# Shaping a minibinder for the bacterial ribonuclease P protein

The target is the protein component of bacterial ribonuclease P, the enzyme that trims the 5′ ends of precursor tRNAs. Its binding site spans strands, loops and the edge of a helix, mixing nonpolar side chains with lysines and arginines.

Target sequence: MFTKSSRFSFKRALPKNVFHSPSFNLRYEKNEATLKVAVVVSKKVDKRATVRNKVKRQLLEALRNKISNDENLNLVFYIKNNALNRNNLDLEKEIGEAINSLKS

Starting minibinder, 94 residues: QLAPISDEKLKEIVGDVPISKEQLEKRKKIVEKARKEIKEKVKEEKDPEVKEEIIDFIIYLILEEVKEEPGAPPEDQMDVLEDMLEVVADELMQ

The predicted pose of the binder on its target:
């Protein structure tokens, strides 16, 4: 059984709203709390945990600059293989476009 | 019928990671619970992409929960758990 952490508060079904990007698919939904973010990197993307954790960190750093922790959103990023070849500026651009799309 | 991860595969996953028999059994229990949950959650999903996302999300949540427990395991022991969960993921995607 998962703990009672805020991560466990995600709905049982995947968020229905989807934004498709070269480096990730983003599923999102409104919540009644603060911003909750999951960054999902399958071993099919890369078998090495160090690489997967680096991509997670890169995405989270880029995201932190684009969205407030006060937002009432659940965000689930599904990383694609393409993310491994992205530099930080490209990833920040993709994140910015995704966040702007959510606000529209 | 769900089959546990074979002893041969488990040895391959563990390798030289220092993990006690007790800690390994704890991970086996987590994995079997995950297998049941994933199987139930994906049983009616026909889109392979969505099925994979469901599986990957559940694995993500399990790993984050274990990291947040008091006495969080070292990274190499977390990698053992992740590898075991990926065996289940591959099985259920077939």
């Amino acid at each position: 059984m998962f703990t009672k952490s805020s991560r466990f508060s995600f709905k049982r079904a995947l968020p229905k709203n989807v934004f498709h990007s070269p480096s990730f698919n983003l599923r999102y939904e409104k919540n009644e709390a603060t911003l909750k973010v999951a960054v999902v990197v399958s071993k099919k993307v890369d078998k090495r945990a160090t690489v997967r954790n680096k991509v997670k960190r890169q995405l989270l750093e880029a995201l932190r600059n684009k969205i407030s922790n006060d937002e009432n959103l659940n965000l689930v990023f599904y990383i694609k293989n393409n993310a491994l070849n992205r530099n930080n500026l490209d990833l920040e651009k993709e994140i910015g476009e995704a966040i702007n799309s959510l606000k529209s | 019928q769900l089959a546990p991860i074979s002893d041969e595969k488990l040895k391959e996953i563990v390798g030289d990671v220092p993990i006690s028999k007790e800690q390994l059994e704890k991970r086996k229990k987590i994995v079997e619970k995950a297998r049941k949950e994933i199987k139930e959650k994906v049983k009616e999903e026909k889109d392979p992409e969505v099925k994979e996302e469901i599986i990957d999300f559940i694995i993500y949540l399990i790993l984050e929960e274990v990291k947040e427990e008091p006495g969080a395991p070292p990274e190499d022991q977390m990698d053992v758990l992740e590898d075991m969960l990926e065996v289940v993921a591959d099985e259920l995607m077939q």

None of these binders was made or assayed, so every structure and outcome is a computed prediction. Each variant is built from and compared with the current lead, initially the starting design, and its mutations carry forward only if it takes the lead.

## 1. E68K+E82Q

Binder Glu68 forms a salt bridge with target Arg7, while binder Glu82 pairs with target Arg52 and rests against Lys43. What happens when both acids are replaced?

Prediction: The pair is tolerated, and the lead stands. Lys68 finds no steady partner, but Gln82 still touches Lys43 and hydrogen-bonds to Arg52, suggesting that a neutral amide can stand in for this acid.

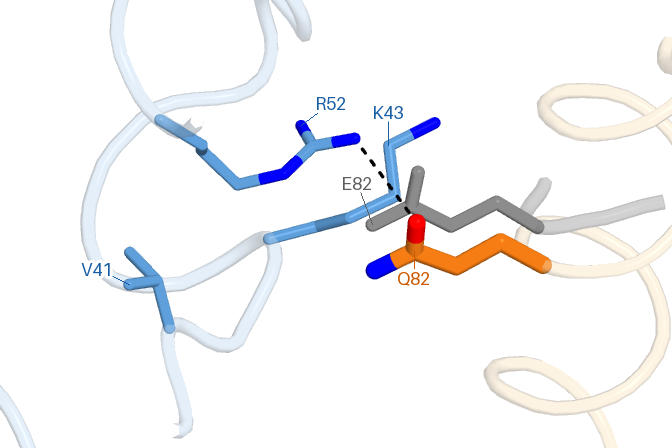
E82Q beside target Val41, Lys43 and Arg52, with the old side chain gray, the new one orange and target residues blue. Throughout, dashed lines are the polar contacts of just the one model drawn; the description keeps to bonds found in a majority of the models.

## 2. E53Y+D56F

Binder Glu53 makes a salt bridge to target Arg27, plus packing and a backbone hydrogen bond with Tyr78. Binder Asp56 grazes target Val40, Ser42 and Tyr78. How do aromatic rings fare here?

Prediction: Binding is expected to be weaker. The binder shifts, Tyr53 meeting target Leu14, Pro15 and Val76, and Phe56 meeting Val40. The Arg27 bridge disappears, as does one between binder Glu52 and target Lys44. These losses may outweigh the new packing.

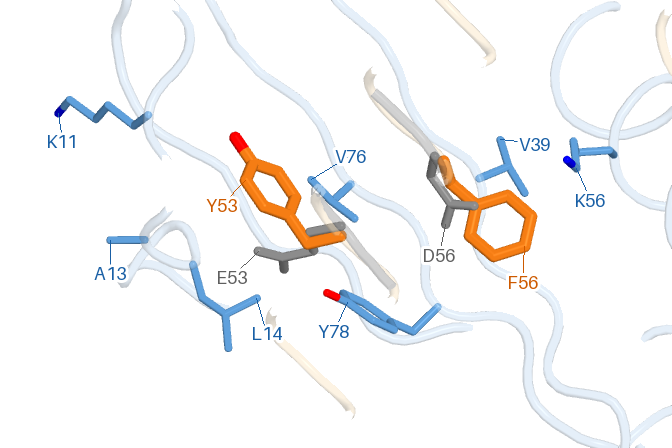
E53Y+D56F near target Leu14, Val76 and Tyr78, with the old binder laid onto the new pose.

## 3. K41I+F57R

Binder Lys41 brushes target Arg12, and binder Phe57 lies against target Leu14, Ala38 and Val76. What follows from removing one positive charge and adding another?

Prediction: Modelled binding is about the same. Arg57 hydrogen-bonds to the target's Arg12 backbone and touches Leu14 and Tyr78, while Ile41 skims target Phe10 and Lys11. Changes elsewhere may cancel, as binder Glu65 gains a salt bridge to target Arg7 and binder Glu52 loses its own.

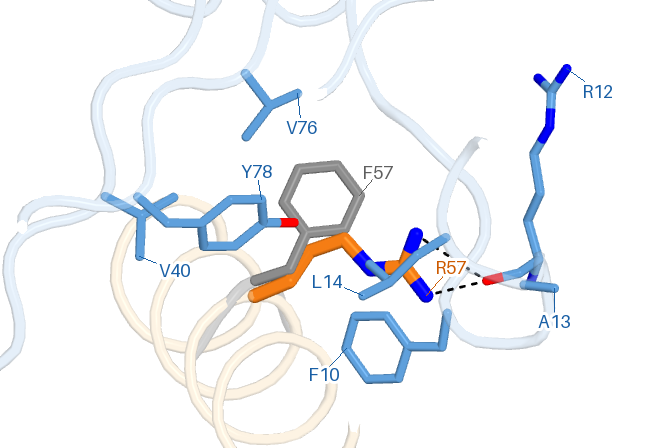
F57R among target Arg12, Leu14, Val76 and Tyr78.

## 4. I38L

Binder Ile38, in helix 2, has no steady target contact. Does moving its branch point matter?

Prediction: The mutation is tolerated but not kept. Leu38 also stays clear of the target. Binder Glu37, Lys41 and Glu65 gain polar contacts with target Arg12, so extra contacts need not mean stronger predicted binding.

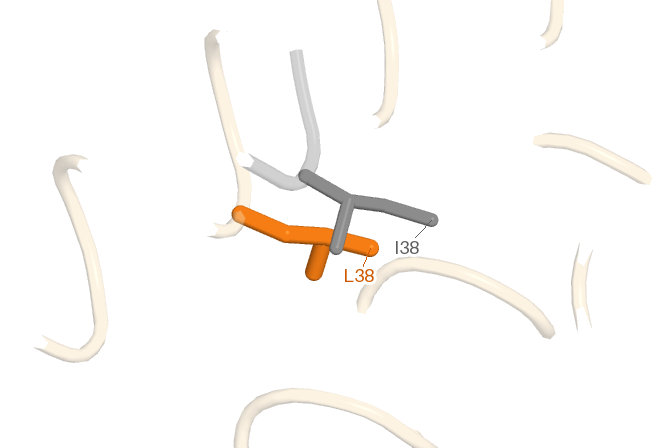
I38L, with no target residue close enough to draw.

## 5. Y60I+D83Y

Binder Tyr60 covers target Ala38, Val39 and Val40, and binder Asp83 forms a salt bridge with target Lys43. What is the effect of changing both?

Prediction: The pair is severely damaging, and the binder cannot be placed reliably. Losing a broad ring against the strand along with a charge pair is a plausible cause, though neither mutation is isolated.

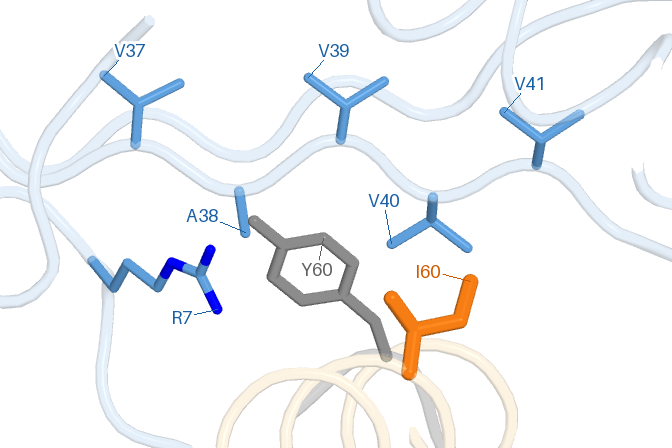
Y60I beside target Ala38, Val39 and Val40.

## 6. F57R

Binder Phe57 contacts target Leu14, Ala38 and Val76. How does arginine fare without K41I?

Prediction: Alone, it is damaging. Arg57 touches target Tyr78 and hydrogen-bonds to the Arg12 backbone, but sits near that residue's positive charge. Repulsion and lost nonpolar packing probably both contribute. K41I apparently offset the cost in variant 3, although the contacts do not show how.

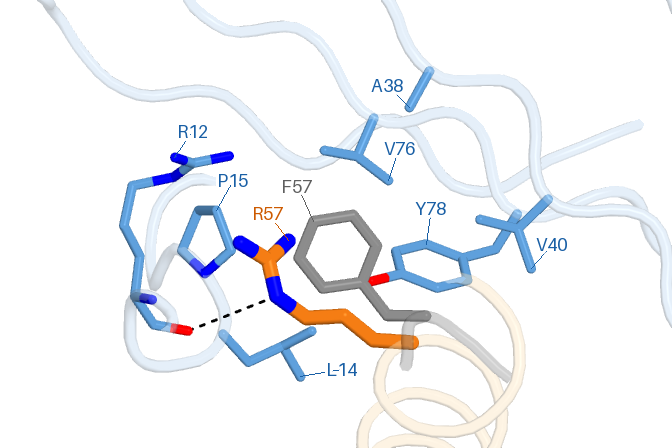
F57R with target Arg12, Leu14, Ala38, Val76 and Tyr78.

## 7. D56L+V66A

Binder Asp56 only skims target Val40, Ser42 and Tyr78, and binder Val66 has no steady partner. What do leucine and alanine bring?

Prediction: The pair is advantageous and becomes the current lead. Leu56 settles against Val40 and Ser42, and binder Glu53 gains a hydrogen bond to target Asn25. Ala66 stays off the interface, so replacing a charge with hydrocarbon beside Val40 is the likelier explanation, though no variant separates the mutations.

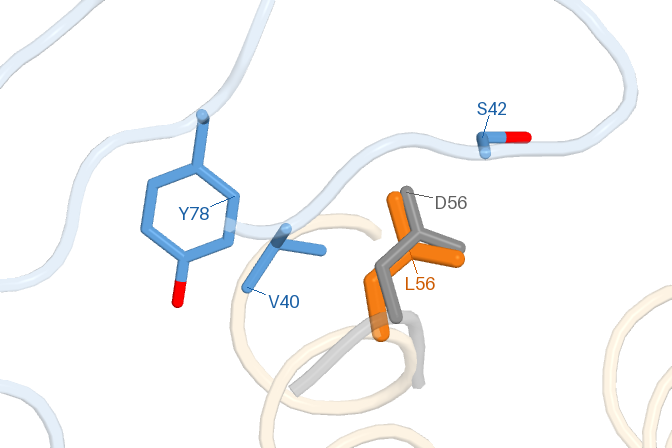
D56L beside target Val40, Ser42 and Tyr78.

## 8. E82A

Binder Glu82, in helix 4, touches target Lys43 and pairs with Arg52. What if it is trimmed to a methyl group?

Prediction: Computed binding weakens. Ala82 reaches neither residue. Since glutamine was tolerated in variant 1, length and hydrogen bonding seem to matter more here than charge.

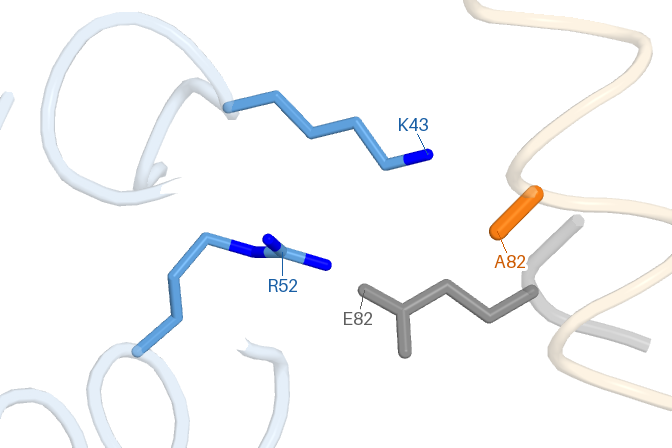
E82A beside target Lys43 and Arg52.

## 9. A3P+E64D

Binder Ala3 lies in a loop without steady target contact, and binder Glu64 just reaches target Lys56. How do a stiffer loop and a shorter acid fare?

Prediction: Together they are damaging. Pro3 remains off the target, while Asp64 gains a hydrogen bond to the backbone of target Ser6. The contacts do not explain the decline.

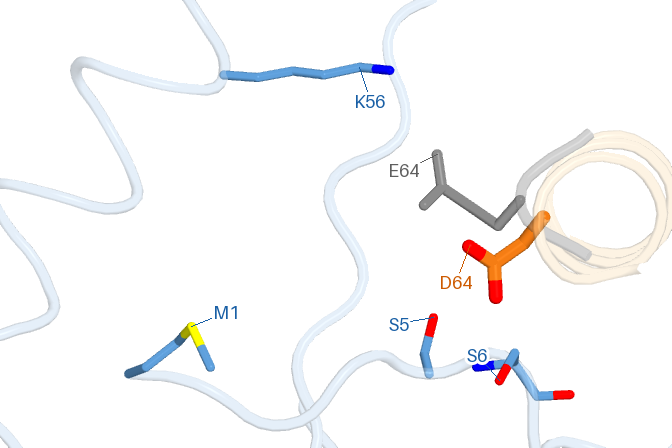
E64D near target Ser5, Ser6 and Lys56.

## 10. K33N

Binder Lys33, in helix 2, makes no lasting contact with the target. Does its charge matter?

Prediction: Expected binding is essentially unchanged, and the lead stays. Asn33 is equally unengaged, which probably accounts for the indifference.

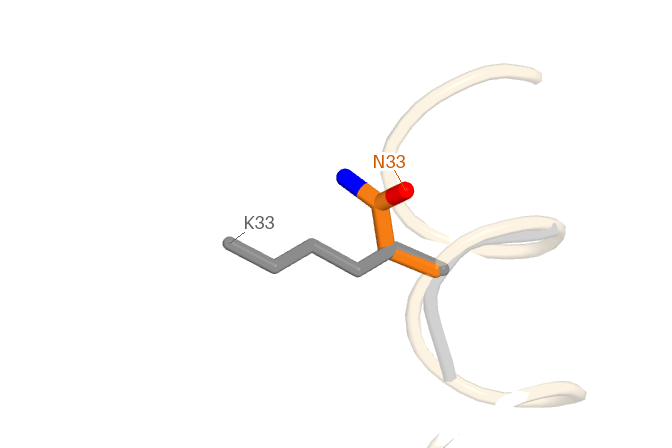
K33N with the old binder laid onto the new pose and no target residue near enough to draw.

## 11. L56I+Y60R

Binder Leu56 sits against target Val40 and Ser42, and binder Tyr60 against target Ala38 and Val40. How does this surface receive isoleucine and arginine?

Prediction: Modelled binding is far weaker. In a shifted pose, Ile56 touches target Val40 and Tyr78, and Arg60 touches target Phe10 and Val40. Binder Phe57 leaves target Val76, and binder Glu82 loses its salt bridge. Together with variant 5, this suggests that the Tyr60 ring matters, though both variants carry a second mutation.

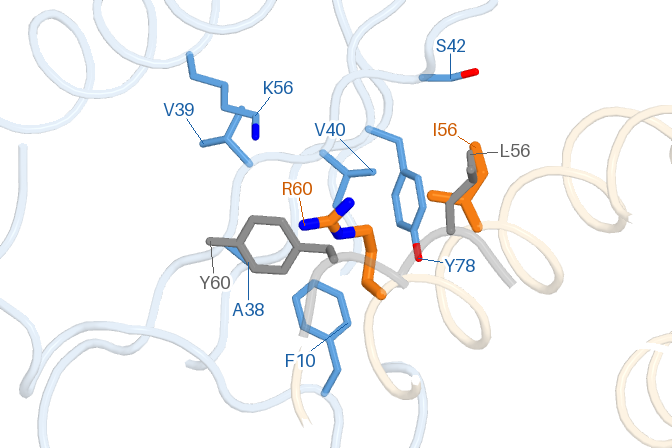
L56I+Y60R among target Phe10, Val40, Ser42 and Tyr78.

## 12. K41Y+L61M

In the current lead, binder Lys41 hydrogen-bonds to the backbone of target Arg12, while binder Leu61 has no steady partner. What do tyrosine and methionine change?

Prediction: The pair is tolerated, without gain. Tyr41 gives up the hydrogen bond, Met61 nestles against target Phe8 and Phe10, and binder Ile58 also reaches Phe10. The added packing may balance the lost bond.

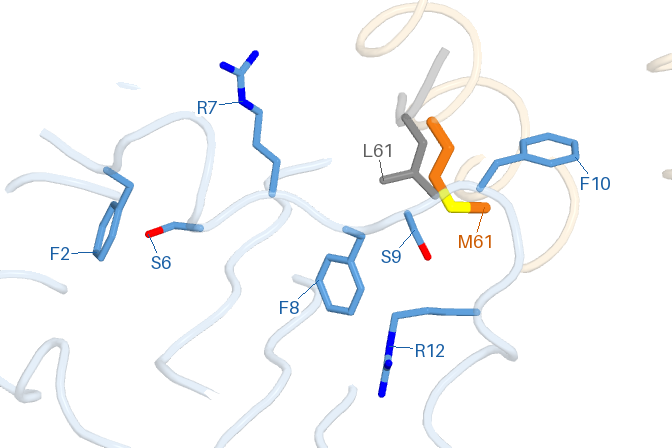
L61M near target Phe8, Phe10 and Arg12.

## 13. L61W+I62K

Neither Leu61 nor Ile62 of the binder holds a steady target contact. What comes of a large ring and a positive charge?

Prediction: Computed binding stays level, so neither is kept. Trp61 meets target Phe10 and Lys11, while Lys62 stays free. The pose moves, with binder Phe57 trading target Val76 for Pro15 and binder Tyr60 trading target Ala38 for Phe10, apparently an even exchange.

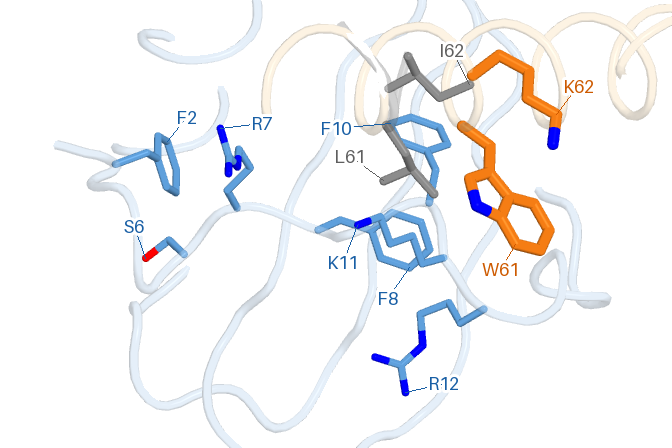
L61W+I62K near target Phe8, Phe10 and Lys11.

## 14. E64K

Binder Glu64 lightly brushes target Lys56. What does reversing its charge do?

Prediction: The reversal is tolerated, leaving the lead in place. Lys64 has no steady partner, binder Asp79 gains a salt bridge to target Lys43, and binder Phe57 loses target Leu14. The acid probably contributes little in this pose.

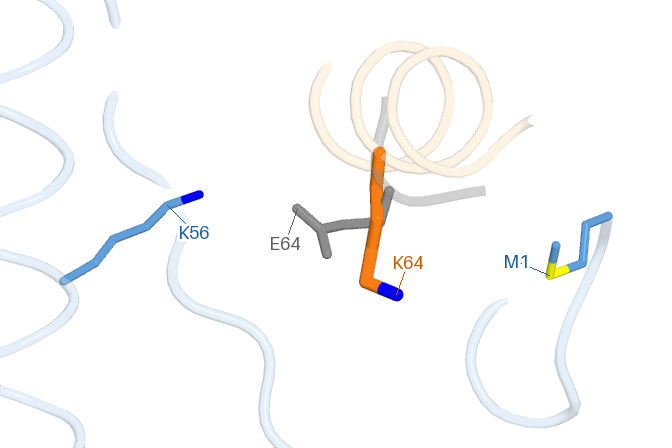
E64K near target Met1 and Lys56.

## 15. E53K

Binder Glu53 hydrogen-bonds to target Asn25, pairs with Arg27 and lies against Tyr78. What does the same reversal do here?

Prediction: This one is damaging. The pose shifts, and Lys53 keeps the packing and backbone hydrogen bond with Tyr78 but merely leans on Arg27. Asn25 loses its hydrogen bonds to this position and to binder Glu49. The likely reason is that lysine can neither accept a side-chain hydrogen bond nor complement arginine's charge.

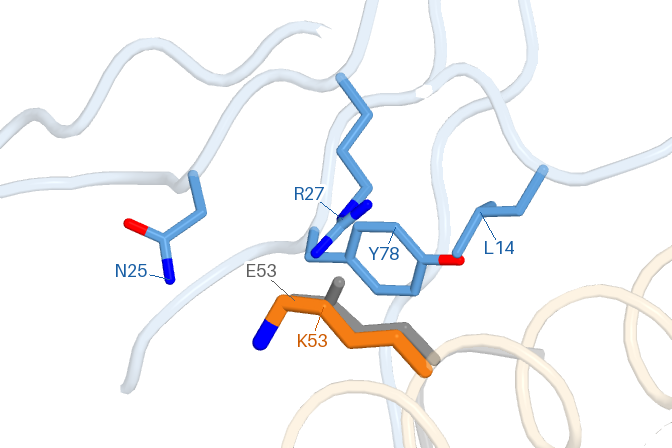
E53K among target Asn25, Arg27 and Tyr78.

## 16. F57R

Binder Phe57 now touches target Leu14 and Val76. How does arginine fare in a lead carrying D56L+V66A?

Prediction: It is severely damaging, and no dependable pose emerges. As in variant 6, a positive charge probably suits this nonpolar patch near target Arg12 poorly, with a cost that depends on the rest of the binder.

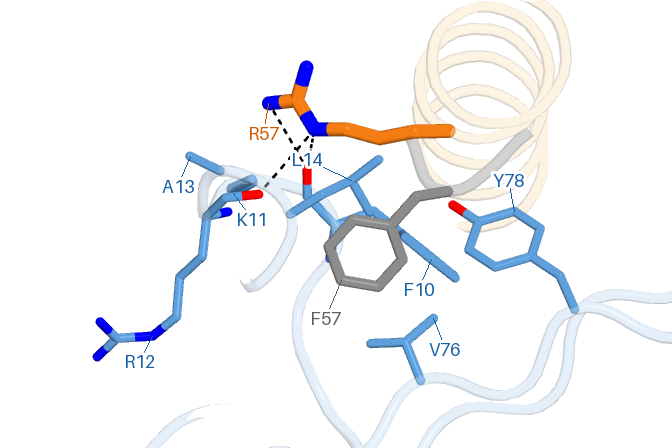
F57R near target Arg12, Leu14 and Val76.

## 17. E53R+E65M

Binder Glu53 engages target Asn25, Arg27 and Tyr78, whereas binder Glu65 has no steady contact. What happens with arginine and methionine?

Prediction: Expected binding is much weaker, and the binder's placement becomes uncertain. Arginine facing Arg27 is the natural suspect, since every variant replacing Glu53 has lost ground, but E65M may contribute.

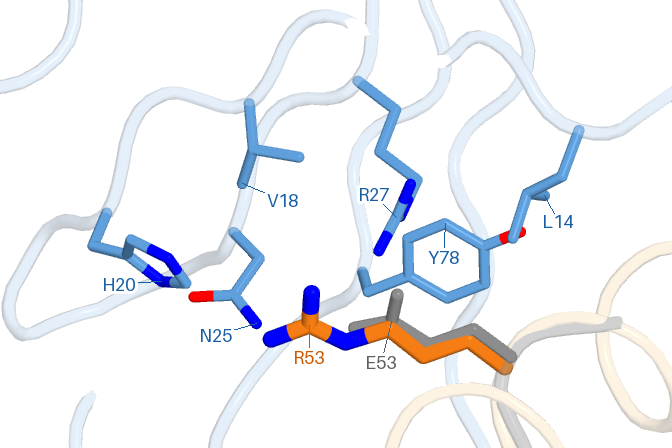
E53R near target Asn25, Arg27 and Tyr78, with the variant laid onto the earlier design's pose.

## 18. F57L+E65D

Binder Phe57 rests on target Leu14 and Val76, and binder Glu65 is unengaged. How do smaller residues of similar chemistry fare?

Prediction: They are tolerated but not adopted. Leu57 contacts target Phe8 and Phe10, and Asp65 forms a salt bridge with target Arg7, while binder Glu53 loses its bond to target Asn25. Position 57 may need nonpolar character more than a ring, though the new bridge could mask a cost.

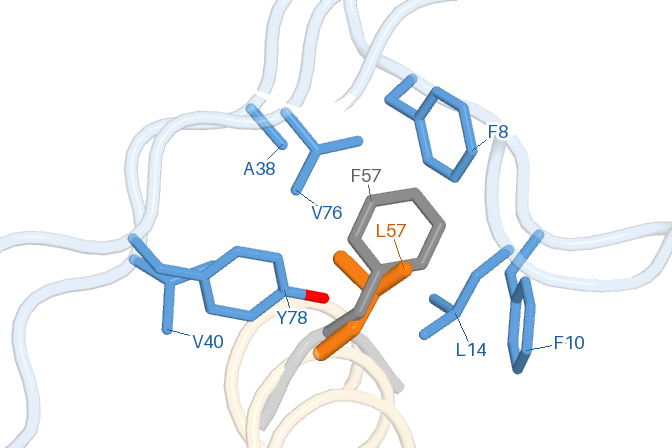
F57L among target Phe8, Phe10, Leu14 and Val76.

## 19. L61R

Binder Leu61 lacks a steady target contact. What does arginine do in its place?

Prediction: Modelled binding is stronger, and this variant takes the lead. Arg61 lies along target Phe10 and Lys11. The pose shifts, bringing binder Leu56, Phe57 and Tyr60 onto target Tyr78, Pro15 and Phe10, respectively, while contacts with target Ala38 and Val76 lapse. Variant 13 moved similarly without benefit, so contacts alone do not explain the gain. Perhaps arginine's long stem packs while its charged tip stays in water.

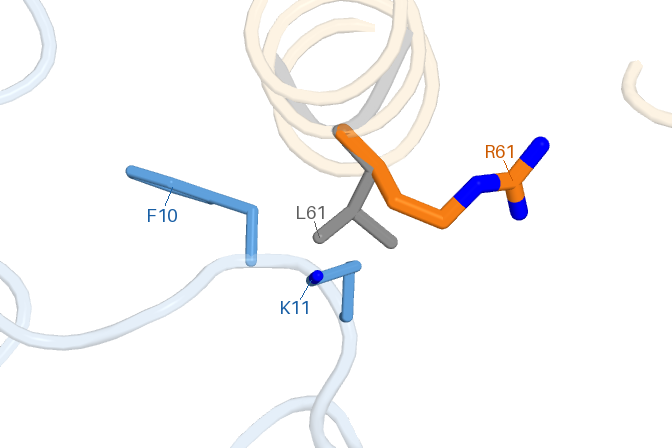
L61R beside target Phe10 and Lys11, with the old binder laid onto the new pose.

## The resulting design

The best design carries D56L+L61R+V66A. Its interface is modelled with confidence, and its predicted binding is far stronger than that of the starting design.

Final sequence: QLAPISDEKLKEIVGDVPISKEQLEKRKKIVEKARKEIKEKVKEEKDPEVKEEIILFIIYRILEEAKEEPGAPPEDQMDVLEDMLEVVADELMQ

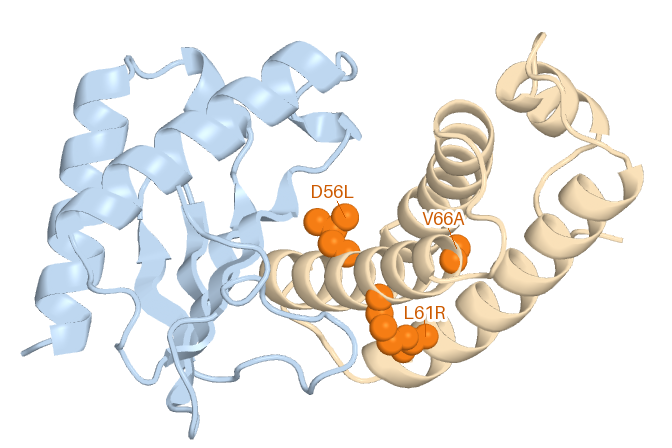
The whole final complex, with the target pale blue, the binder pale orange and the side chains that differ from the start as orange spheres.

## What this target wants

The predictions favor a nonpolar core on binder helix 3. Leu56 covers target Val40, Ser42 and Tyr78. Binder Phe57 fits the target loop from Phe8 to Pro15, while binder Tyr60 touches target Phe10 and Val40 and hydrogen-bonds to the Val41 backbone. Beside them, arginine is the favored residue at binder position 61.

Around this core they favor acids facing the target's basic residues, most clearly binder Glu53 against target Arg27. Binder Glu49 pairs with target Lys80, binder Glu52 and Asp90 with target Lys44, binder Glu68 with target Lys11, and binder Asp83 with target Lys43, though none of these was changed alone. On helix 4, position 82 appears to prefer a long polar side chain.

The predictions argue against a positive residue at binder position 53, arginine at 57 and alanine at 82. They also caution against removing the ring at 60, although that evidence comes only from paired mutations.